Target, an AMP-binding enzyme from Aeromonas hydrophila (possibly a single domain): SWGENIQPETIEQRLVDHPAVAQALVVPMPSDEWGQRPAAFIDWHGEPVPDSELAAWIRNALPGFMVPDHWLPWPDLGGNLKPSRQRLGKIAQQQTTRARQAE

Starting binder, a 122-residue nanobody: QVQLVESGGGLVQAGGSLRLSCAASGSISDFRAVGWYRQAPGKQRELVAVITSDGKIFYADSVEGRSTISSDNAKNTVYLQLSSLKPEDTAVYYCNAKRPRDPGTRETDSYWGQGTQVTVSS

The predicted pose of the binder on its target:
Amino acid sequence: SWGENIQPETIEQRLVDHPAVAQALVVPMPSDEWGQRPAAFIDWHGEPVPDSELAAWIRNALPGFMVPDHWLPWPDLGGNLKPSRQRLGKIAQQQTTRARQAE
Amino acid sequence: QVQLVESGGGLVQAGGSLRLSCAASGSISDFRAVGWYRQAPGKQRELVAVITSDGKIFYADSVEGRSTISSDNAKNTVYLQLSSLKPEDTAVYYCNAKRPRDPGTRETDSYWGQGTQVTVSS
Repeated sequence: SWGENIQPETIEQRLVDHPAVAQALVVPMPSDEWGQRPAAFIDWHGEPVPDSELAAWIRNALPGFMVPDHWLPWPDLGGNLKPSRQRLGKIAQQQTTRARQAE
Repeated sequence: QVQLVESGGGLVQAGGSLRLSCAASGSISDFRAVGWYRQAPGKQRELVAVITSDGKIFYADSVEGRSTISSDNAKNTVYLQLSSLKPEDTAVYYCNAKRPRDPGTRETDSYWGQGTQVTVSS
């Protein structure tokens, strides 16, 4: 239920409060059941932690519907491109299209 | 620029208690989140507990019900009280602090202490 009850900045702030997270960006990603759901790109301070730990971390402070369905690595954008919600959103949608075509 | 100094570790009998302290060289109120990780020999670091500036607290399942995290802004210190200690709690305990996220870059500064050893004997 993206857009009506989810501000991505709220999820991003909770993610970056986690000691292992350096940056986070949350984007909408298509879901067969719910239209659009949160997907999180994570840049780590060193070693990653499991998605289940981040899910519990978010659930501790935010409603369950705000827990991202997808956990994506920080993309390699090249040296002169900056991350943005629009750019990372396109990457997430491309991954969804590619996965559906491969099935 | 910011230094974190852990203290309060040591050798303790199983069933005992310890209070760990994390003192910051700057104002602890400048941090968004302060927490504790631990690392036993041969294992990866494990999150223990975090307190955020809005008062929210997270405890890992392994210590829930046996730990209390709190802050004392006047002393620039965050505390972790561990009770009912078990040999599996033996580890080096590290403090971590994170500043508020920069609005323009979305990045956060993260700081780690040097650690304090906790050893729980059976």

The site ran from a target helix bearing E12, V16 and D17, through the H18–V21 loop, into the A22–L25 strand, with W57 and N60 on another helix. Numbering is sequential along each chain and follows no antibody scheme. All structures and binding effects here were computed, and none was measured. Each mutant was compared with the template, the best design up to that point.

The first mutant, F58→L in CDR2 with E107→D in CDR3, was predicted to weaken binding greatly. F58 had rested against the target's W57 and N60, and E107 against its Q23. The mutant could not be placed reliably, so the lost ring and the shortened acid could not be judged separately.

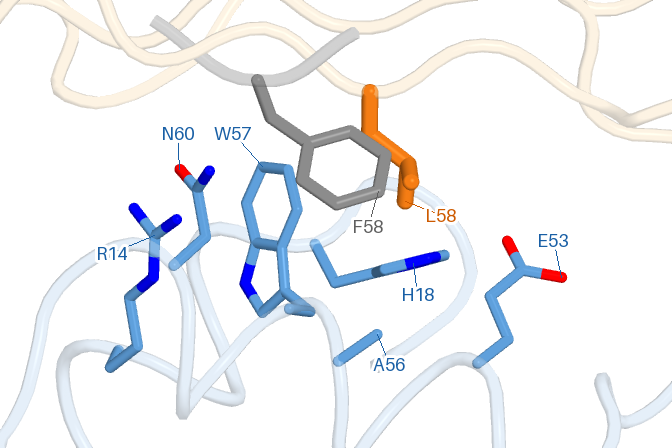
F58→L near the target's W57 and N60, with the old side chain gray, the new one orange and target residues blue. The close-ups each come from a single predicted structure, whose polar contacts are dashed; the description keeps to bonds found in a majority of the models.

R32→D with A33→G, both in CDR1, gave a much poorer predicted binder. Both original residues had touched the target's D17, R32 through a salt bridge. No dependable complex emerged. Acid facing acid was a plausible cause, though glycine also removed a methyl group and may have loosened the loop.

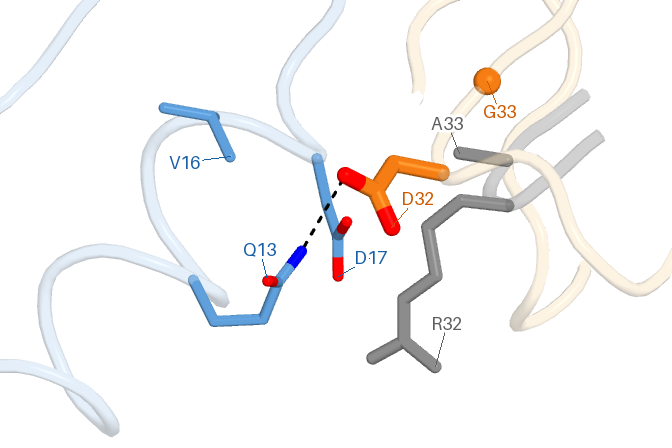
R32→D and A33→G near the target's Q13, V16 and D17.

K98→R in CDR3 was inferior by the score. Lysine had hydrogen-bonded to the target backbone at V16, H18 and V21 and leaned on P19. Arginine kept these contacts, added a bond to the P19 backbone and touched H18, but the binder's R101 lost its salt bridge to the target's E12. The compact lysine tip may have fitted this cluster of carbonyls with less disturbance.

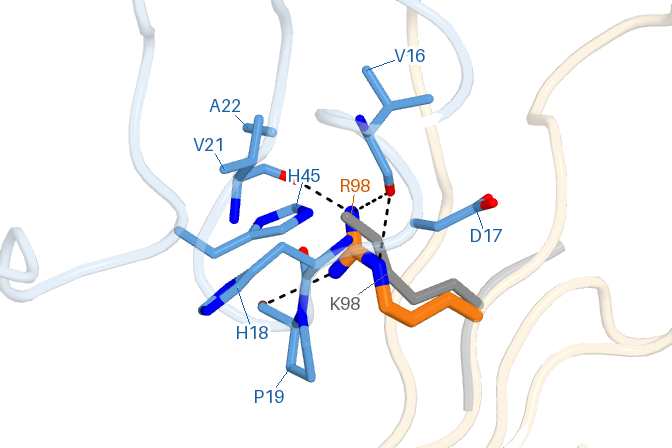
K98→R beside the target's V16, H18, P19 and V21.

T52→N in CDR2 with T108→V in CDR3 was predicted to be strongly deleterious. T52 had touched the target's D17, while T108 had lain against its V16 and hydrogen-bonded to A22 through both side chain and backbone. Without a trustworthy model of the complex, neither change could be singled out.

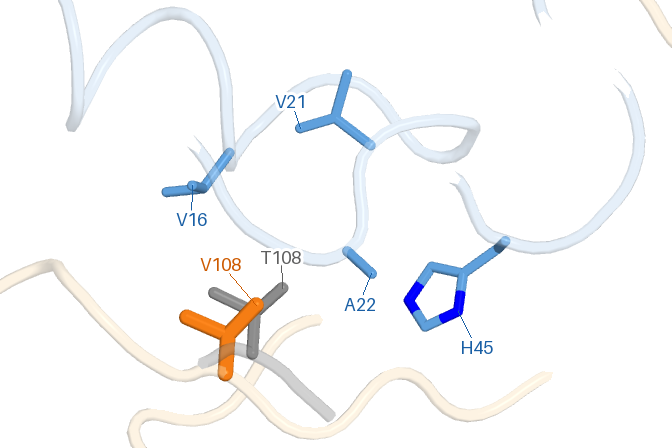
T108→V near the target's V16, V21 and A22.

E107→R was predicted to strengthen binding. Arginine preserved the contact with the target's Q23 and gained a salt bridge to its D43. A long, positive side chain apparently suited this acidic neighbor better than glutamate had. The mutant became the template.

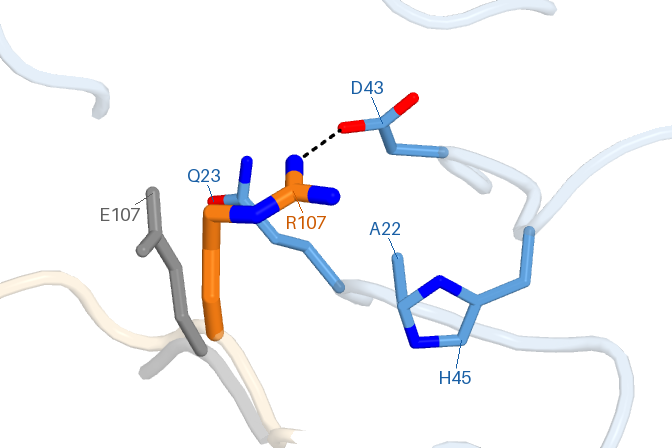
E107→R near the target's Q23 and D43.

Combining A33→L with R107→L was far inferior by the score, and left the binding mode uncertain. A33 had only grazed the target's D17, where leucine may have been too bulky. At 107, leucine could not pair with the target's D43. Either change might have been responsible.

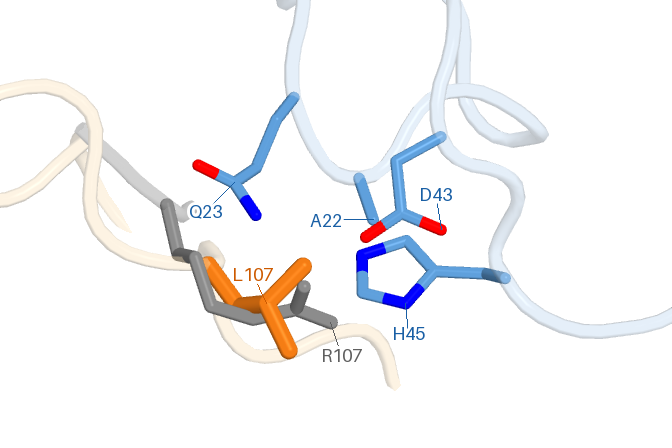
R107→L near the target's Q23 and D43.

The mutant carrying F58→V and R107→Q was a much poorer predicted binder, with no reliable placement. Valine offered a small surface in place of the ring against the target's W57 and N60, and glutamine lacked the charge that had engaged its D43. Their separate costs remained unknown.

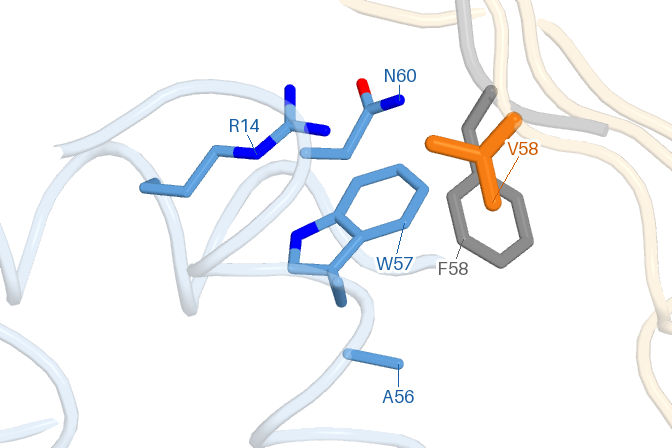
F58→V near the target's W57 and N60.

R32→K was predicted to weaken binding. Lysine still touched the target's D17 and kept the salt bridge. The binder's T52 lost contact with D17, while its F58 gained the target's A56. These small shifts explained little, but positive charge alone seemed not to replace arginine's broader, planar end group.

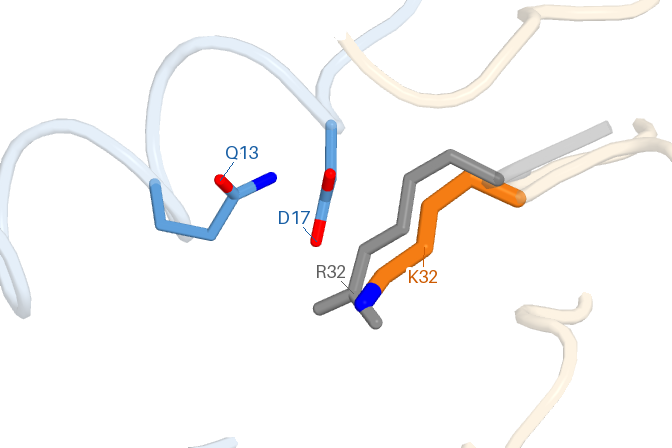
R32→K beside the target's Q13 and D17.

T108→L was predicted to be deleterious. Leucine retained the contact with the target's V16 and the main-chain bonds to its A22 and H45, but gave up the hydroxyl's bonds to the V21 and A22 backbone. The binder's R107 picked up A22, yet R32 no longer nestled against D17 and R101 lost its salt bridge to E12. The larger side chain may have pushed the interface out of alignment.

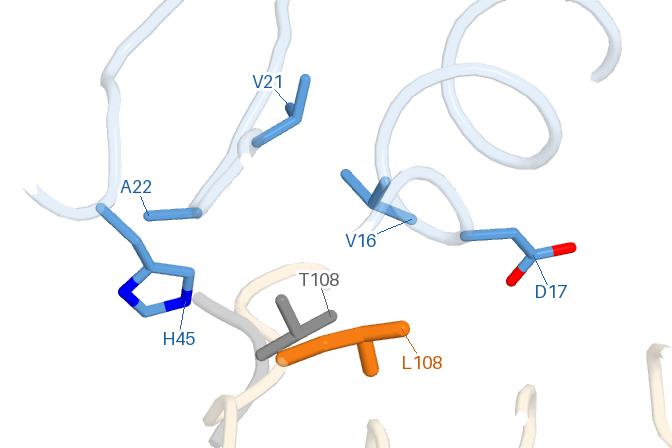
T108→L among the target's V16, V21, A22 and H45.

F58→Y together with T108→A was superior by the score. Tyrosine covered the target's W57 and N60 as phenylalanine had. Alanine kept the V16 contact and the main-chain bonds to A22 and H45. The binder's S110 gained a hydrogen bond to the target's P19 backbone and W112 settled against that proline, while T52 left D17. Neither change could take sole credit, but the threonine hydroxyl was evidently dispensable here, suggesting that leucine's problem had been bulk. Both changes passed into the template.

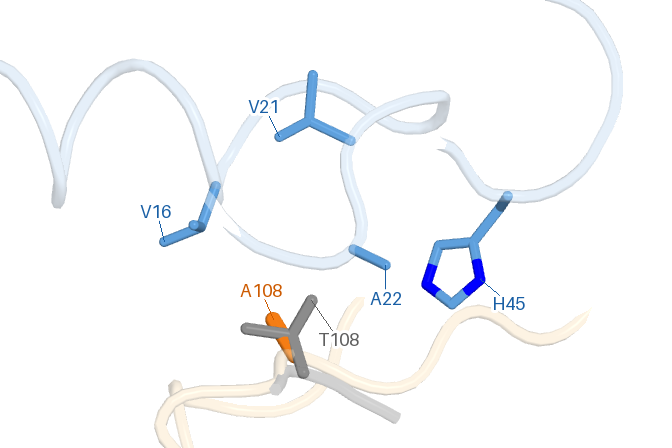
T108→A among the target's V16, V21, A22 and H45.

N96→Y in CDR3 was predicted to be neutral. Tyrosine kept asparagine's contact with the target's P19 and added a hydrogen bond to the D17 backbone. The binder's R32, Q44 and R45 gained contacts with the target's Q13, P50 and A20, respectively, but its Y37, V50 and K98 all came off P19. Gains and losses apparently cancelled, and the template stayed as it was.

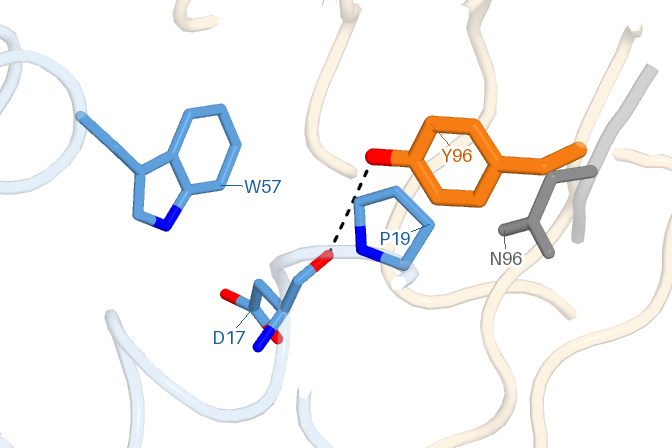
N96→Y near the target's D17, P19 and W57.

G104→V with R106→Y, both in CDR3, produced a better predicted binder. G104 had made no stable contact, and valine merely brushed the target's K82 and P83. R106 had formed a salt bridge with the target's E12 but sat near its like-charged R85. Tyrosine removed that pairing of positive charges, lay against E12, L25 and P83, and made a main-chain hydrogen bond with A24. The binder's R32 reached the target's Q13 and A33 and T52 touched D17, while K98 lost its side-on contact with P19 and S110 its bond there. The contacts pointed toward tyrosine, although the changes were never separated. This mutant became the template.

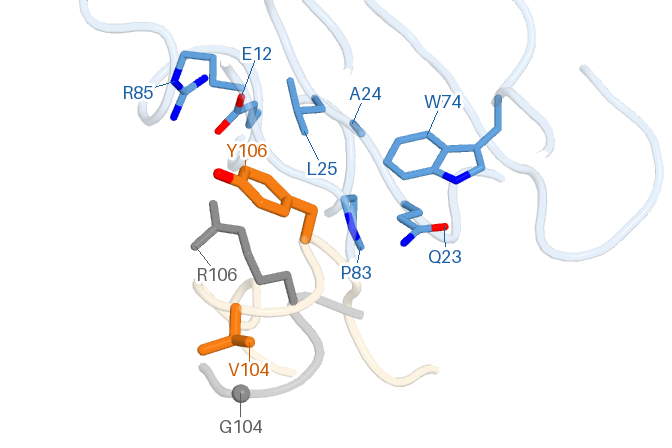
R106→Y and G104→V near the target's E12, A24, L25, P83 and R85.

A33→R with N96→A was predicted to weaken binding severely, and no convincing complex was obtained. A33 had sat against the target's D17 and N96 against its P19. Arginine may have been too large despite its complementary charge, or alanine may have left a gap beside the proline.

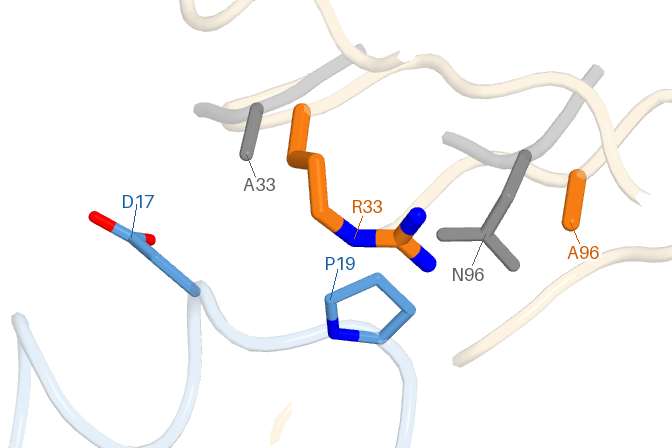
A33→R and N96→A near the target's D17 and P19.

I57→N with Y58→W in CDR2 was about level with the template by the score. The binder's I57 had made a main-chain hydrogen bond to the target's N60, which asparagine only skimmed. Tryptophan maintained the contacts with the target's W57 and N60, and the binder's K98 regained P19. Another aromatic ring thus seemed acceptable at 58, but neither change was carried forward.

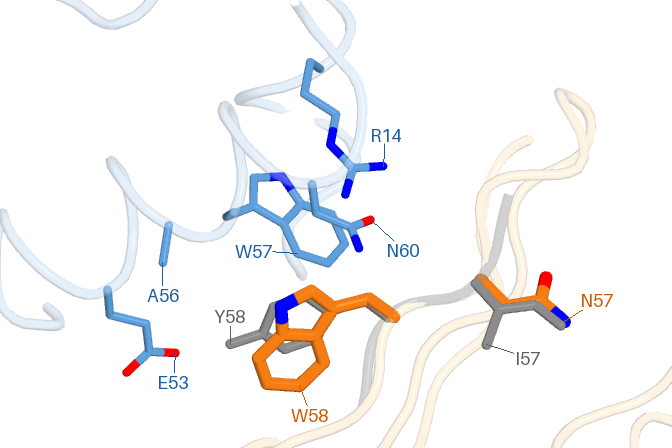
Y58→W and I57→N near the target's W57 and N60.

R107→D alone was predicted to be highly deleterious. Aspartate still touched the target's Q23, but lost arginine's hydrogen bond to it and the salt bridge to D43. This supported a need for reach and positive charge, and suggested that aspartate could have accounted for much of the first mutant's loss.

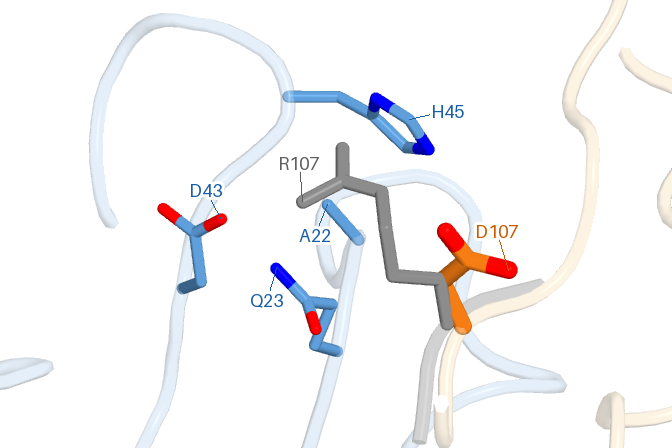
R107→D near the target's Q23 and D43.

Y106→W was far inferior by the score. Tryptophan held only the target's L25, losing E12, P83 and the main-chain bond with A24. The binder's R101 also lost its contacts with the target's E9 and Q13, and gains by K98 and S110 at P19 did not compensate. The larger ring probably did not fit the space tyrosine had filled and displaced part of CDR3.

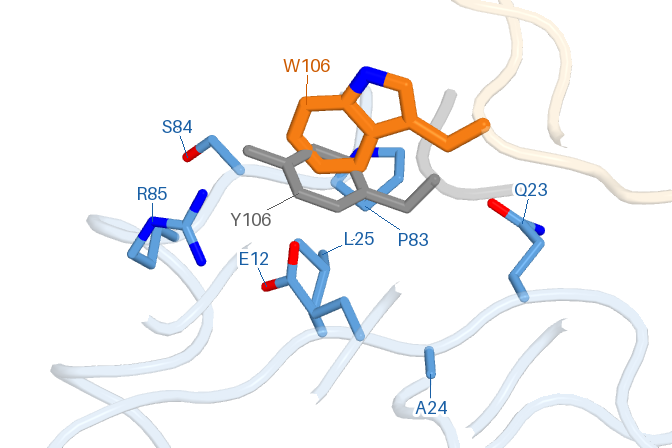
Y106→W near the target's E12, A24, L25 and P83.

The best design carried F58→Y, G104→V, R106→Y, E107→R and T108→A. It was a far better predicted binder than the start, and its interface was modelled with confidence.

Final sequence: QVQLVESGGGLVQAGGSLRLSCAASGSISDFRAVGWYRQAPGKQRELVAVITSDGKIYYADSVEGRSTISSDNAKNTVYLQLSSLKPEDTAVYYCNAKRPRDPVTYRADSYWGQGTQVTVSS

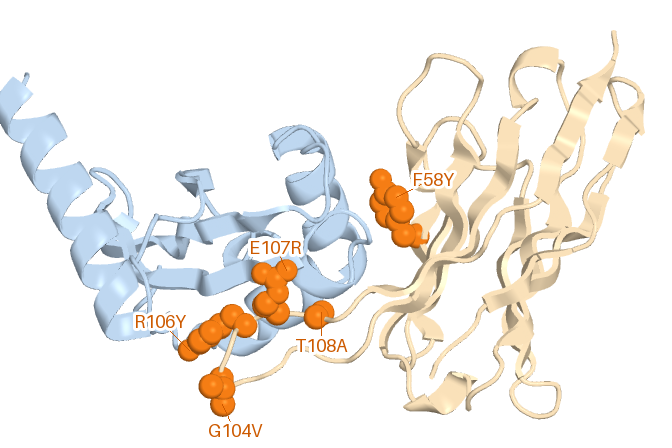
The whole final complex, with the target pale blue, the binder pale orange and side chains that differ from the start as orange spheres.

Against this target, the predictions favored a CDR3 that bonded to exposed backbone and answered the acidic side chains. That meant lysine at 98 for the target's V16, H18 and V21 carbonyls, R101 for its E12, and arginine at 107 for its Q23 and D43. Tyrosine at 106 suited the target's E12, L25 and P83 patch, and a small residue at 108 suited the space beside V16, with these two positions making main-chain bonds to A24 and A22. Outside CDR3, the predictions favored arginine at 32 for the target's D17 and an aromatic ring at 58 for its W57 and N60, while the binder's Y37, L47, V50, N96 and W112 surrounded the target's P19.

They disfavored an acid at 107, leucine at 108, tryptophan at 106, and even the conservative changes R32→K and K98→R. An acid at 32, bulk at 33 and aliphatic residues at 58 also looked risky, though each was seen only alongside another change.